Side-chain changes in a nanobody against a NusG-like domain

The target was a NusG-like N-terminal domain-containing protein from Pseudomonadota, with this sequence: MSHWHAVLCKPRREALAEANLRNQGFDVYLPRMIGLRRRAGRWEKTIEPLFPRYLFLNAGEGGRGLAPVRSTLGVTDLVRFCGAPALVPPGVVEALREAADPETGCHRFRAAPFAAGERVRFAAGPFKGLEGLFEVESGEARVIVLLELLGKTNRLTVNRDWLVAAH

The starting binder was a nanobody: QLQLVESGGGLVQAGGSMRLSCAASGTLINYLMGWHRQAPGKQRELVARIFGFSIVYDDSVKGRFTISRDNTKNTVYLQMNSLKVEDTAVYYCAALAMGIEDYAPLKEYWGQGTQVTVSS

A model of the two together, with the target as the first chain:
Amino acid sequence: MSHWHAVLCKPRREALAEANLRNQGFDVYLPRMIGLRRRAGRWEKTIEPLFPRYLFLNAGEGGRGLAPVRSTLGVTDLVRFCGAPALVPPGVVEALREAADPETGCHRFRAAPFAAGERVRFAAGPFKGLEGLFEVESGEARVIVLLELLGKTNRLTVNRDWLVAAH
Amino acid sequence: QLQLVESGGGLVQAGGSMRLSCAASGTLINYLMGWHRQAPGKQRELVARIFGFSIVYDDSVKGRFTISRDNTKNTVYLQMNSLKVEDTAVYYCAALAMGIEDYAPLKEYWGQGTQVTVSS
């Protein structure tokens, strides 16, 4: 079972952080989004982080030490809840990877809501209630969605672990 | 400007093996690298791609083809085993720049292609 954490990157240093963390042997995933922007009367494809300033890092089953993460070039720190590295809900990273285009490894902005009868990828999964994630053009707004998910999940997990340890 | 040069194509008997190479003019560390192919009368299709730890294969080549890369040589390989007549195509090496900047243009680079012909 994989243990994923979120990493806060320095502004516009997400790809640098990705490369440096990989060089250290961490399994990392920086979700990217390909969008369309109108420039000089024509549409141009662009690439950006799905969650600006955030990427995901797998600690592995053996509990690999996370101490080097904070000192990695391009990284600010792990996302933390109550001083502990926040856990990404199980299945979230896998679902994001499955939603990505296999050819480019990137996600695509959706300009319109899903049509009736379209299968909504996140309607029942770890992103339940976040159906519009790929309809949100603002990266900052997508980050708010991510952080709310992490906060909710980590409050529940920490409370359970704390109660068990107290017994 | 990244330049890609394919090599290793040619004629091979069905059931045989062949290794394609793609030499790049610069470092590949921030590129998603892929092999695509175009059979006569068909659209170009993805064969395999590699980025970091992530590898994807088209279903028609799974178990027969292996993509790999050597970053010290700036080279990507496609090992093709158990070749079939339907694998006959021009094979293209492609690179997608995965660097992220504010609304950076999507940058794709393509080689000129190498012919692979599988005879029965």
């Amino acid at each position: 079972m994989s243990h994923w954490h979120a990493v806060l990157c320095k502004p516009r240093r997400e790809a640098l952080a990705e490369a440096n963390l990989r060089n250290q042997g961490f399994d990392v995933y920086l979700p990217r989004m390909i969008g369309l922007r109108r420039r000089a009367g024509r549409w141009e494809k662009t690439i950006e982080p799905l969650f600006p300033r955030y990427l995901f890092l797998n600690a592995g089953e053996g509990g690999r030490g996370l101490a080097p993460v904070r000192s990695t070039l391009g990284v600010t720190d792990l996302v933390r809840f109550c001083g502990a590295p926040a856990l990404v809900p199980p299945g979230v990273v896998e679902a994001l990877r499955e939603a990505a285009d296999p050819e480019t490894g990137c996600h695509r902005f959706r300009a319109a809501p899903f049509a009736a009868g379209e299968r909504v990828r996140f309607a029942a999964g770890p992103f339940k209630g976040l159906e519009g994630l790929f309809e949100v053009e603002s990266g900052e707004a997508r980050v708010i969605v991510l952080l709310e998910l992490l906060g909710k999940t980590n409050r529940l997990t920490v409370n359970r672990d704390w109660l068990v340890a107290a017994h | 400007q990244l330049q890609l040069v394919e090599s290793g194509g040619g004629l091979v008997q069905a059931g045989g093996s062949m290794r394609l190479s793609c030499a790049a003019s610069g470092t590949l560390i921030n590129y998603l690298m892929g092999w695509h192919r175009q059979a006569p009368g068909k659209q170009r299709e993805l064969v395999a791609r590699i980025f970091g730890f992530s590898i994807v294969y088209d279903d028609s080549v799974k178990g027969r083809f292996t993509i790999s890369r050597d970053n010290t040589k700036n080279t990507v390989y496609l090992q093709m085993n158990s070749l079939k007549v339907e694998d006959t195509a021009v094979y293209y090496c492609a690179a997608l720049a995965m660097g992220i900047e504010d609304y950076a243009p999507l940058k794709e680079y393509w080689g000129q292609g190498t012919q692979v012909t599988v005879s029965s």

The site included a helical patch around target Glu14 to Arg22, strand residues including target Arg32 and Lys45 to Pro49, and a loop from target Pro102 to Cys106. Numbering is sequential along each chain rather than by an antibody scheme, and residues belong to the binder unless marked as the target's. All structures and binding effects here were computed, and only experiments could confirm them. Each variant was compared with the baseline, the best design up to that point.

Changing Phe51 to Tyr in CDR2 was predicted to strengthen binding. The phenylalanine had rested against target Glu18 and Arg32. Tyrosine kept the packing on the glutamate and hydrogen bonded to both, suggesting that a hydroxyl suited this charged patch better than a bare ring. Although Ala104 lost a backbone hydrogen bond to target Ile47, the variant became the baseline.

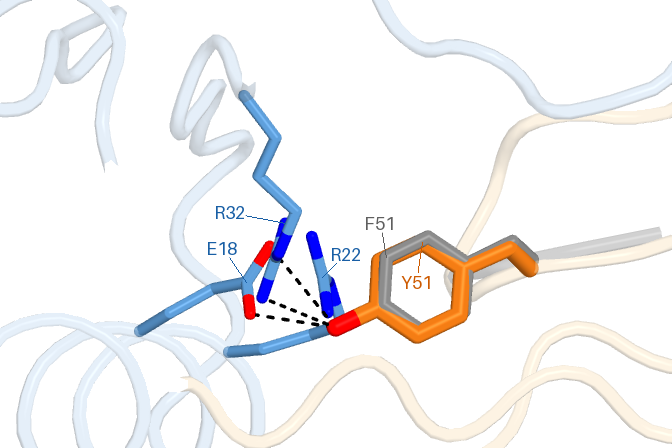
Phe51 to Tyr, with the old side chain gray, the new one orange, and target Glu18, Arg22 and Arg32 blue. Here and below, any dashes link polar atoms that lie close in one sampled model; the discussion ignores those that don't recur across predictions.

With Gly52 to Thr in CDR2 and Ala97 to Arg in CDR3, predicted binding was weaker. The original residues had only grazed target Arg22 and Ile47, respectively. The variant could not be placed reliably on the target, so its contacts offered no explanation.

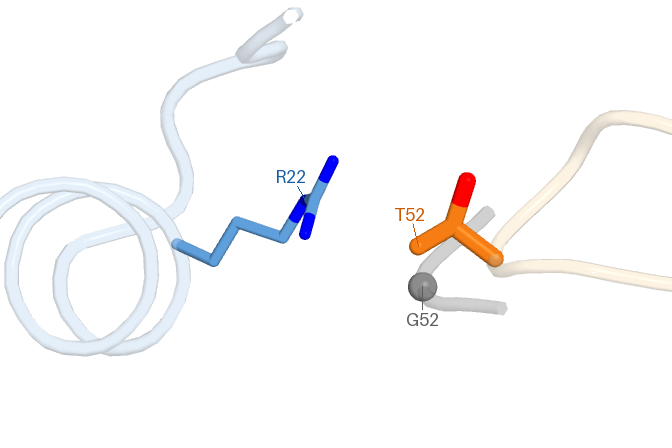
Gly52 to Thr beside target Arg22.

Leu96 to Ile and Met98 to Phe, both in CDR3, greatly improved predicted binding. Position 96 stayed against target Thr104. Phenylalanine gave up the methionine's backbone hydrogen bond to target Arg32, kept the packing on target Arg32 and Cys106, and also reached target Ile47. Nearby, Ile100 lost several contacts and Tyr103 gained a backbone bond to target Ile47. A rigid ring may have filled the space better than a flexible chain, but neither change was tested alone. Both were carried forward.

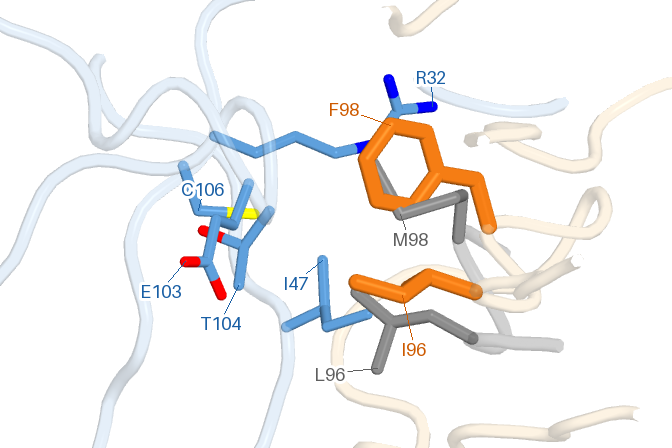
Leu96 to Ile and Met98 to Phe among target Arg32, Ile47, Thr104 and Cys106.

Pairing Gly52 to Ile with Leu106 to Tyr in CDR3 made predicted binding much weaker. Isoleucine pressed against target Arg22, and tyrosine added target Thr46 to the leucine's contacts. However, Tyr51 no longer packed against target Glu18, nor Phe53 against target Asp27. The extra bulk may have bought new contacts at the expense of more useful ones.

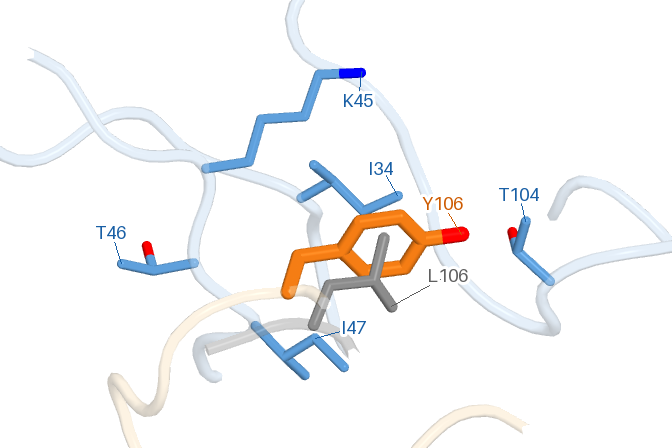
Leu106 to Tyr with target Ile34, Lys45, Thr46 and Ile47.

Ile100 to Leu with Pro105 to Arg, both in CDR3, was predicted to weaken binding sharply. In the baseline these residues lay against target Leu16 and Glu44, respectively, while the variant had no dependable binding pose. Proline restricts the backbone, so its removal may have loosened the loop.

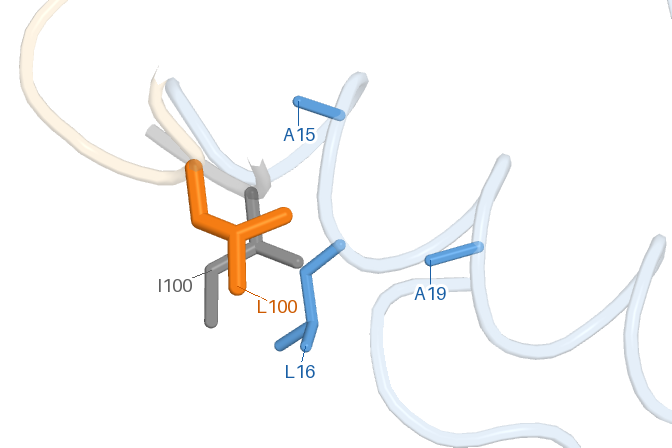
Ile100 to Leu near target Ala15, Leu16 and Ala19.

After Phe53 to Ser in CDR2 and Asp102 to Ser in CDR3, predicted binding was stronger. Ser53 hydrogen bonded to target Asp27, where the phenylalanine had only packed. Asp102 had bonded to the backbone of target Arg13, Glu14 and Ala15, but held its negative charge close to that glutamate's. Ser102 bonded to the backbone of target Arg12, Glu14 and Ala15, and to the glutamate side chain as well. Both changes offered a hydroxyl to an acidic residue, so either could explain the gain. Both joined the baseline.

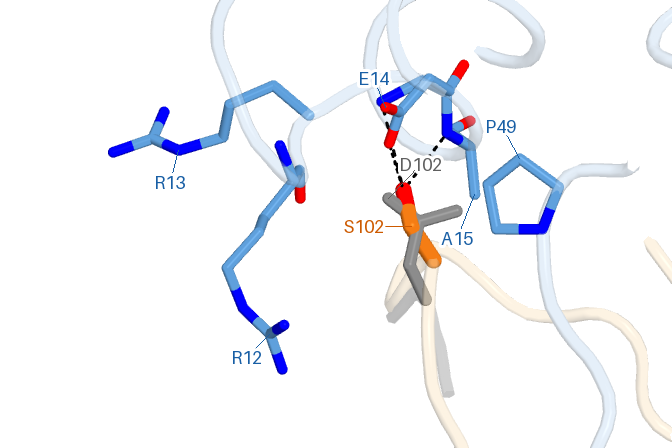
Asp102 to Ser with target Arg12, Arg13, Glu14, Ala15 and Pro49.

Asn30 to Tyr in CDR1, together with Phe98 to Tyr, left predicted binding essentially unchanged. Tyr30 only brushed target Ala19, which the asparagine had packed against. Tyr98 kept the ring's contacts and added a hydrogen bond to the backbone of target Thr104. A new bond need not help, since its partners must first give up water. Neither change was kept.

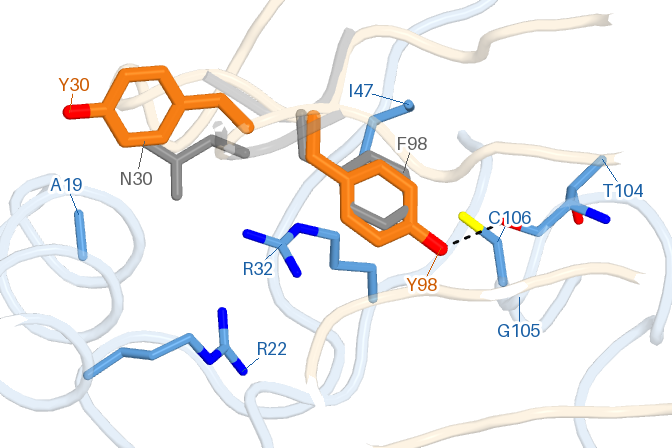
Asn30 to Tyr and Phe98 to Tyr with target Ala19, Arg32, Ile47, Thr104 and Cys106.

The single change Ser102 to Thr greatly reduced predicted binding. The serine's hydrogen bond network disappeared, and threonine made no consistent contact in its place. The binder shifted, and Tyr51 lost its packing on target Arg22. Threonine also has a hydroxyl, so the likely problem was too little room for its extra methyl group.

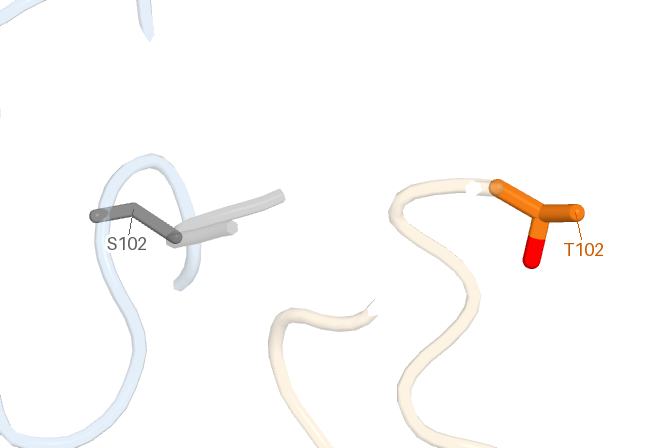
Ser102 to Thr, with the old binder laid onto the new pose.

For Ala104 to Val and Leu106 to Ile in CDR3, predicted binding was about the same as the baseline's. Both positions kept their backbone hydrogen bonds, to target Ile47 and Lys45 respectively. Ile106 added packing on target Ile34, and Pro105 on target Arg39. Backbone pairing probably made this stretch tolerant of modest changes. The variant was not carried forward.

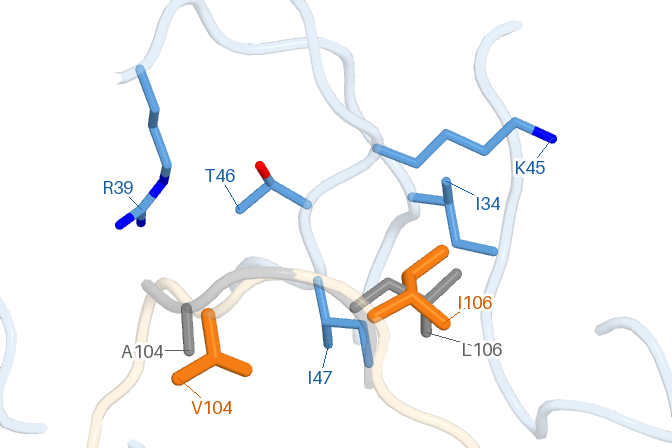
Ala104 to Val and Leu106 to Ile with target Ile34, Arg39, Lys45 and Ile47.

Predicted binding for Tyr51 to Lys plus Ser102 to Met was far weaker. Tyr51 had been packing and hydrogen bonding with target Glu18 and Arg22, while Ser102 held the backbone around target Glu14. No reliable pose emerged, plausibly because both anchors had been replaced at once.

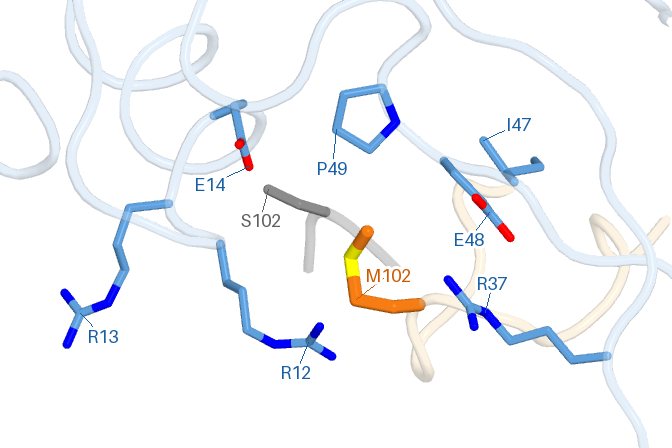
Ser102 to Met, laid onto the baseline pose, near target Arg12, Glu14, Glu48 and Pro49.

Combining Phe98 to Trp with Ser102 to Tyr was predicted to weaken binding severely. Phe98 had fitted among target Arg32, Ile47 and Cys106, and Ser102 against target Arg12, Glu14 and Pro49. The variant's placement was uncertain, and either larger side chain may have crowded its site.

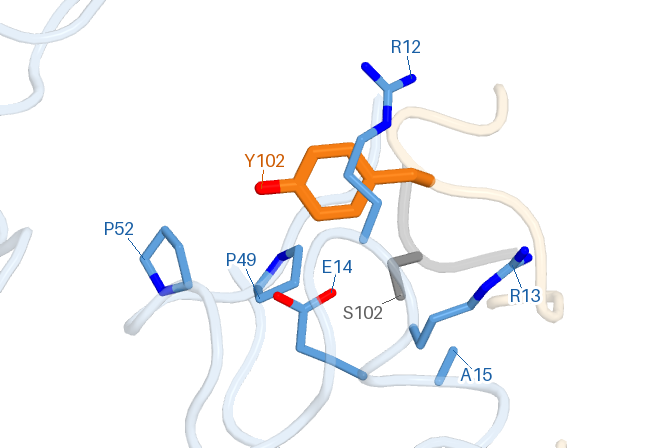
Ser102 to Tyr with target Arg12, Glu14, Ala15 and Pro49.

With Ala97 to Asn and Glu101 to Asp in CDR3, predicted binding hardly moved. Position 97 lost its faint touch on target Ile47, position 101 still only skimmed target Ala15, and Ser102 stopped packing on target Arg12. Both changed positions seemed peripheral, and the baseline stood.

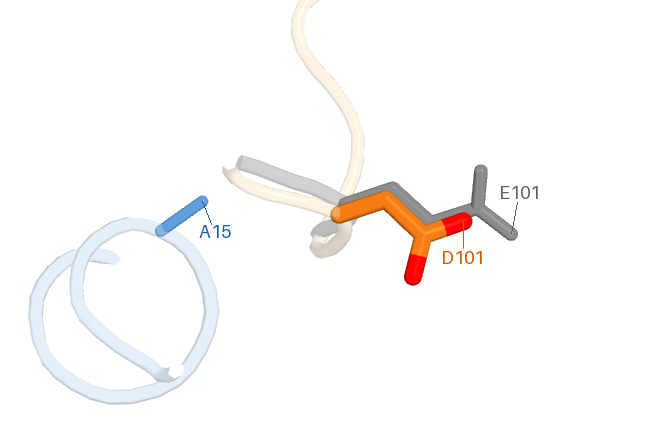
Glu101 to Asp beside target Ala15.

Phe98 to Tyr with Ala104 to Tyr strongly reduced predicted binding. Tyr98 again bonded to the backbone of target Thr104, while Tyr104 kept the backbone bond to target Ile47 and added packing there. These contacts did not explain the loss. Tyr98 had been tolerated earlier, which cast suspicion on the large ring at position 104.

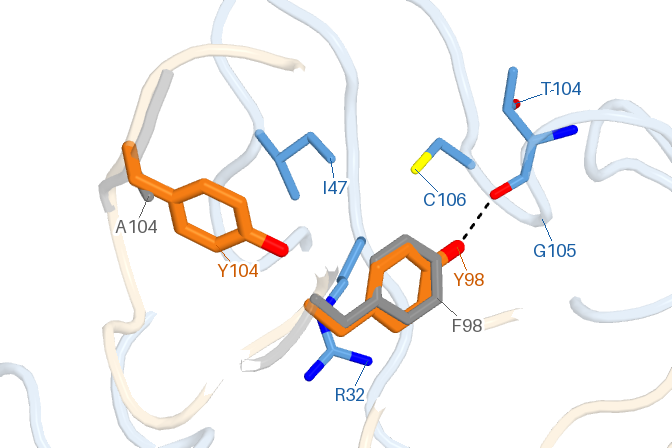
Phe98 to Tyr and Ala104 to Tyr with target Arg32, Ile47, Thr104 and Cys106.

For Phe98 to Gln and Tyr103 to Phe in CDR3, predicted binding was much weaker. Glutamine hydrogen bonded to target Arg32 but lost the ring's contacts with target Ile47 and Cys106. Phe103 retained the tyrosine's packing on target Arg12, Glu48 and Pro49 and gained a backbone bond to target Ile47. Lost nonpolar contact at position 98 seemed the likelier cause, though it was not isolated.

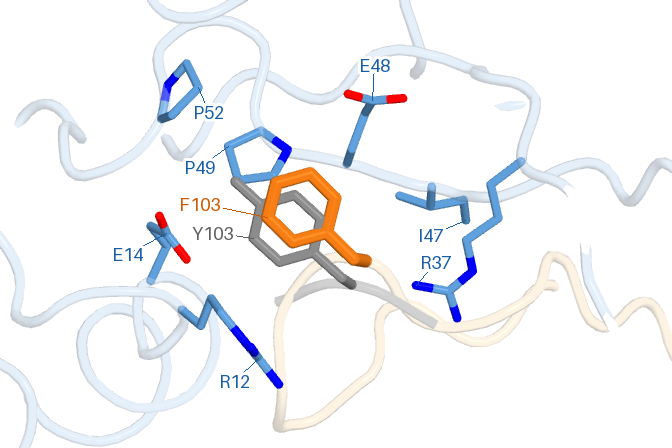
Tyr103 to Phe with target Arg12, Ile47, Glu48 and Pro49.

Tyr51 to Asn and Ser102 to Gly together were predicted to weaken binding greatly. They removed the ring lying against target Glu18 and Arg22 and the hydroxyl beside target Glu14. The modelled complex was unreliable, but the result suggested that smaller residues could not do the work of this pair.

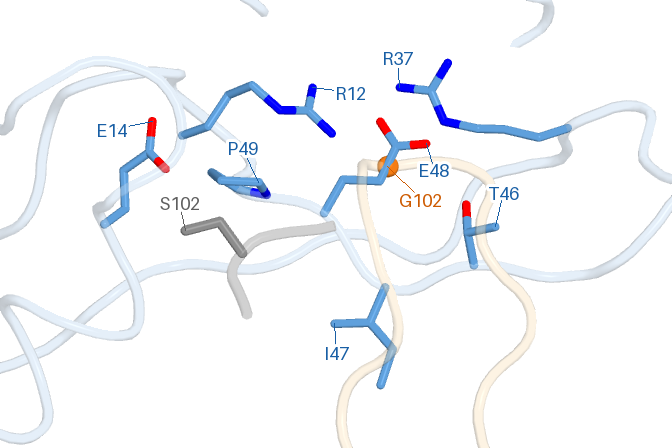
Ser102 to Gly, laid onto the baseline pose, near target Arg12, Glu14 and Pro49.

Gly52 to Asp with Ala104 to Ser left predicted binding about level. The aspartate formed a salt bridge with target Arg22, but neighboring Ser53 lost its hydrogen bond to target Asp27, perhaps cancelling the benefit. Ser104 preserved the backbone bond to target Ile47. The changes were not adopted.

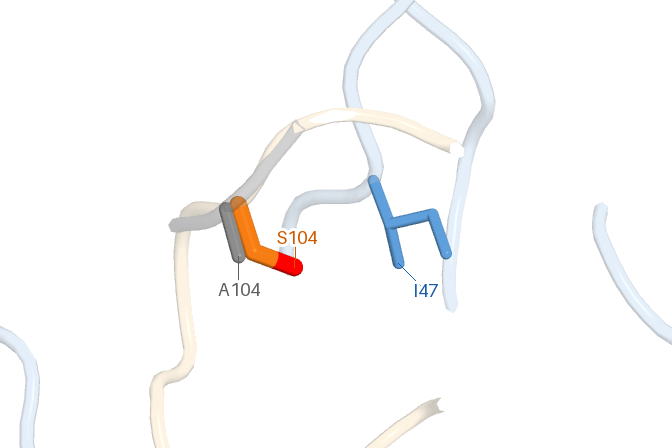
Ala104 to Ser beside target Ile47.

When Phe98 to Trp was paired with Glu101 to Gly, predicted binding was heavily reduced, and no trustworthy pose was found. Glu101 had scarcely met the target, so tryptophan may have been too large for the space among target Arg32, Ile47 and Cys106. Glycine could also have made the loop too flexible.

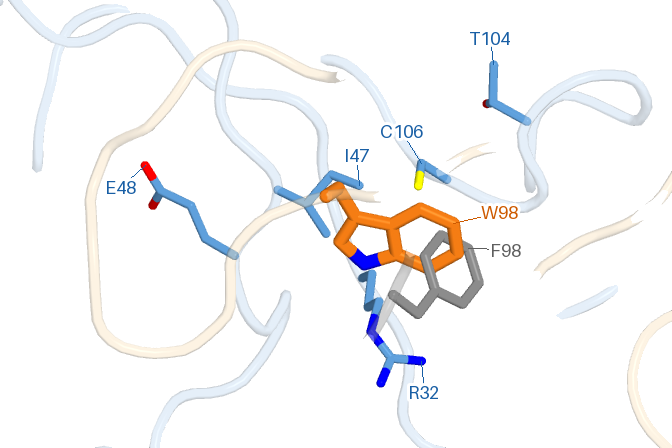
Phe98 to Trp, laid onto the baseline pose, with target Arg32, Ile47 and Cys106.

Phe98 to Tyr with Ile100 to Leu made no appreciable difference to predicted binding. Tyr98 added its bond to the backbone of target Thr104, while Leu100 gave up the isoleucine's packing and backbone bond with target Leu16, keeping only glancing contacts. Tolerance of leucine here suggested that Pro105 to Arg had been the more damaging change in the earlier pair.

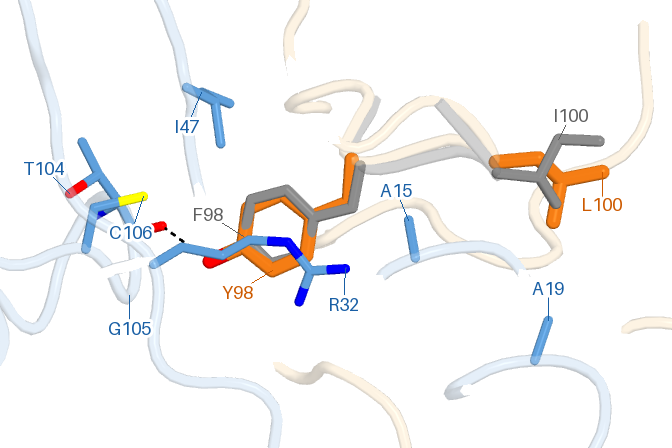
Phe98 to Tyr and Ile100 to Leu with target Ala15, Ala19, Arg32, Ile47 and Thr104.

The best design carried Phe51 to Tyr, Phe53 to Ser, Leu96 to Ile, Met98 to Phe and Asp102 to Ser. Its interface was modelled with confidence, and its predicted binding was far stronger than that of the starting nanobody.

Its sequence was: QLQLVESGGGLVQAGGSMRLSCAASGTLINYLMGWHRQAPGKQRELVARIYGSSIVYDDSVKGRFTISRDNTKNTVYLQMNSLKVEDTAVYYCAAIAFGIESYAPLKEYWGQGTQVTVSS

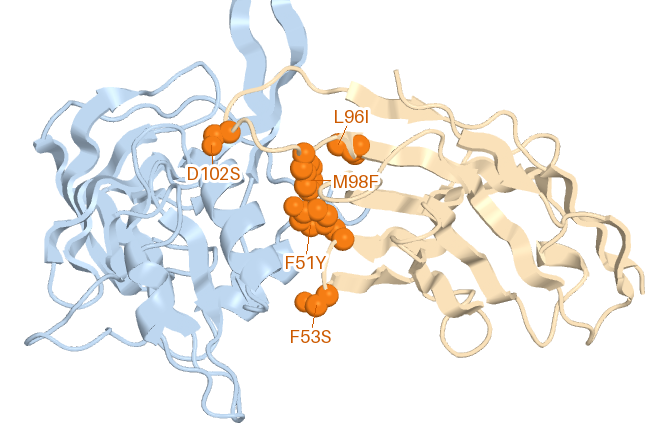
The final complex, with the target pale blue, the binder pale orange, and side chains that differ from the start as orange spheres.

Against this target, the predictions favored hydroxyl groups facing the charged surface: tyrosine at 51 against target Glu18 and Arg22, serine at 53 beside target Asp27, and serine at 102 beside target Glu14, where even threonine was costly. They favored a single aromatic ring at 98, among target Arg32, Ile47 and Cys106. Small or aliphatic residues suited 104 and 106, whose backbones paired with the target strand, while Ile96, Leu32 and framework His36, Leu46 and Arg49 held the loop at target Pro102 to Thr104. On the less direct evidence of paired changes, the predictions disfavored tryptophan or glutamine at 98, tyrosine at 104 or 106, and loss of the ring at 51 or the proline at 105. They generally rewarded a close fit at the existing anchors more than extra contacts elsewhere.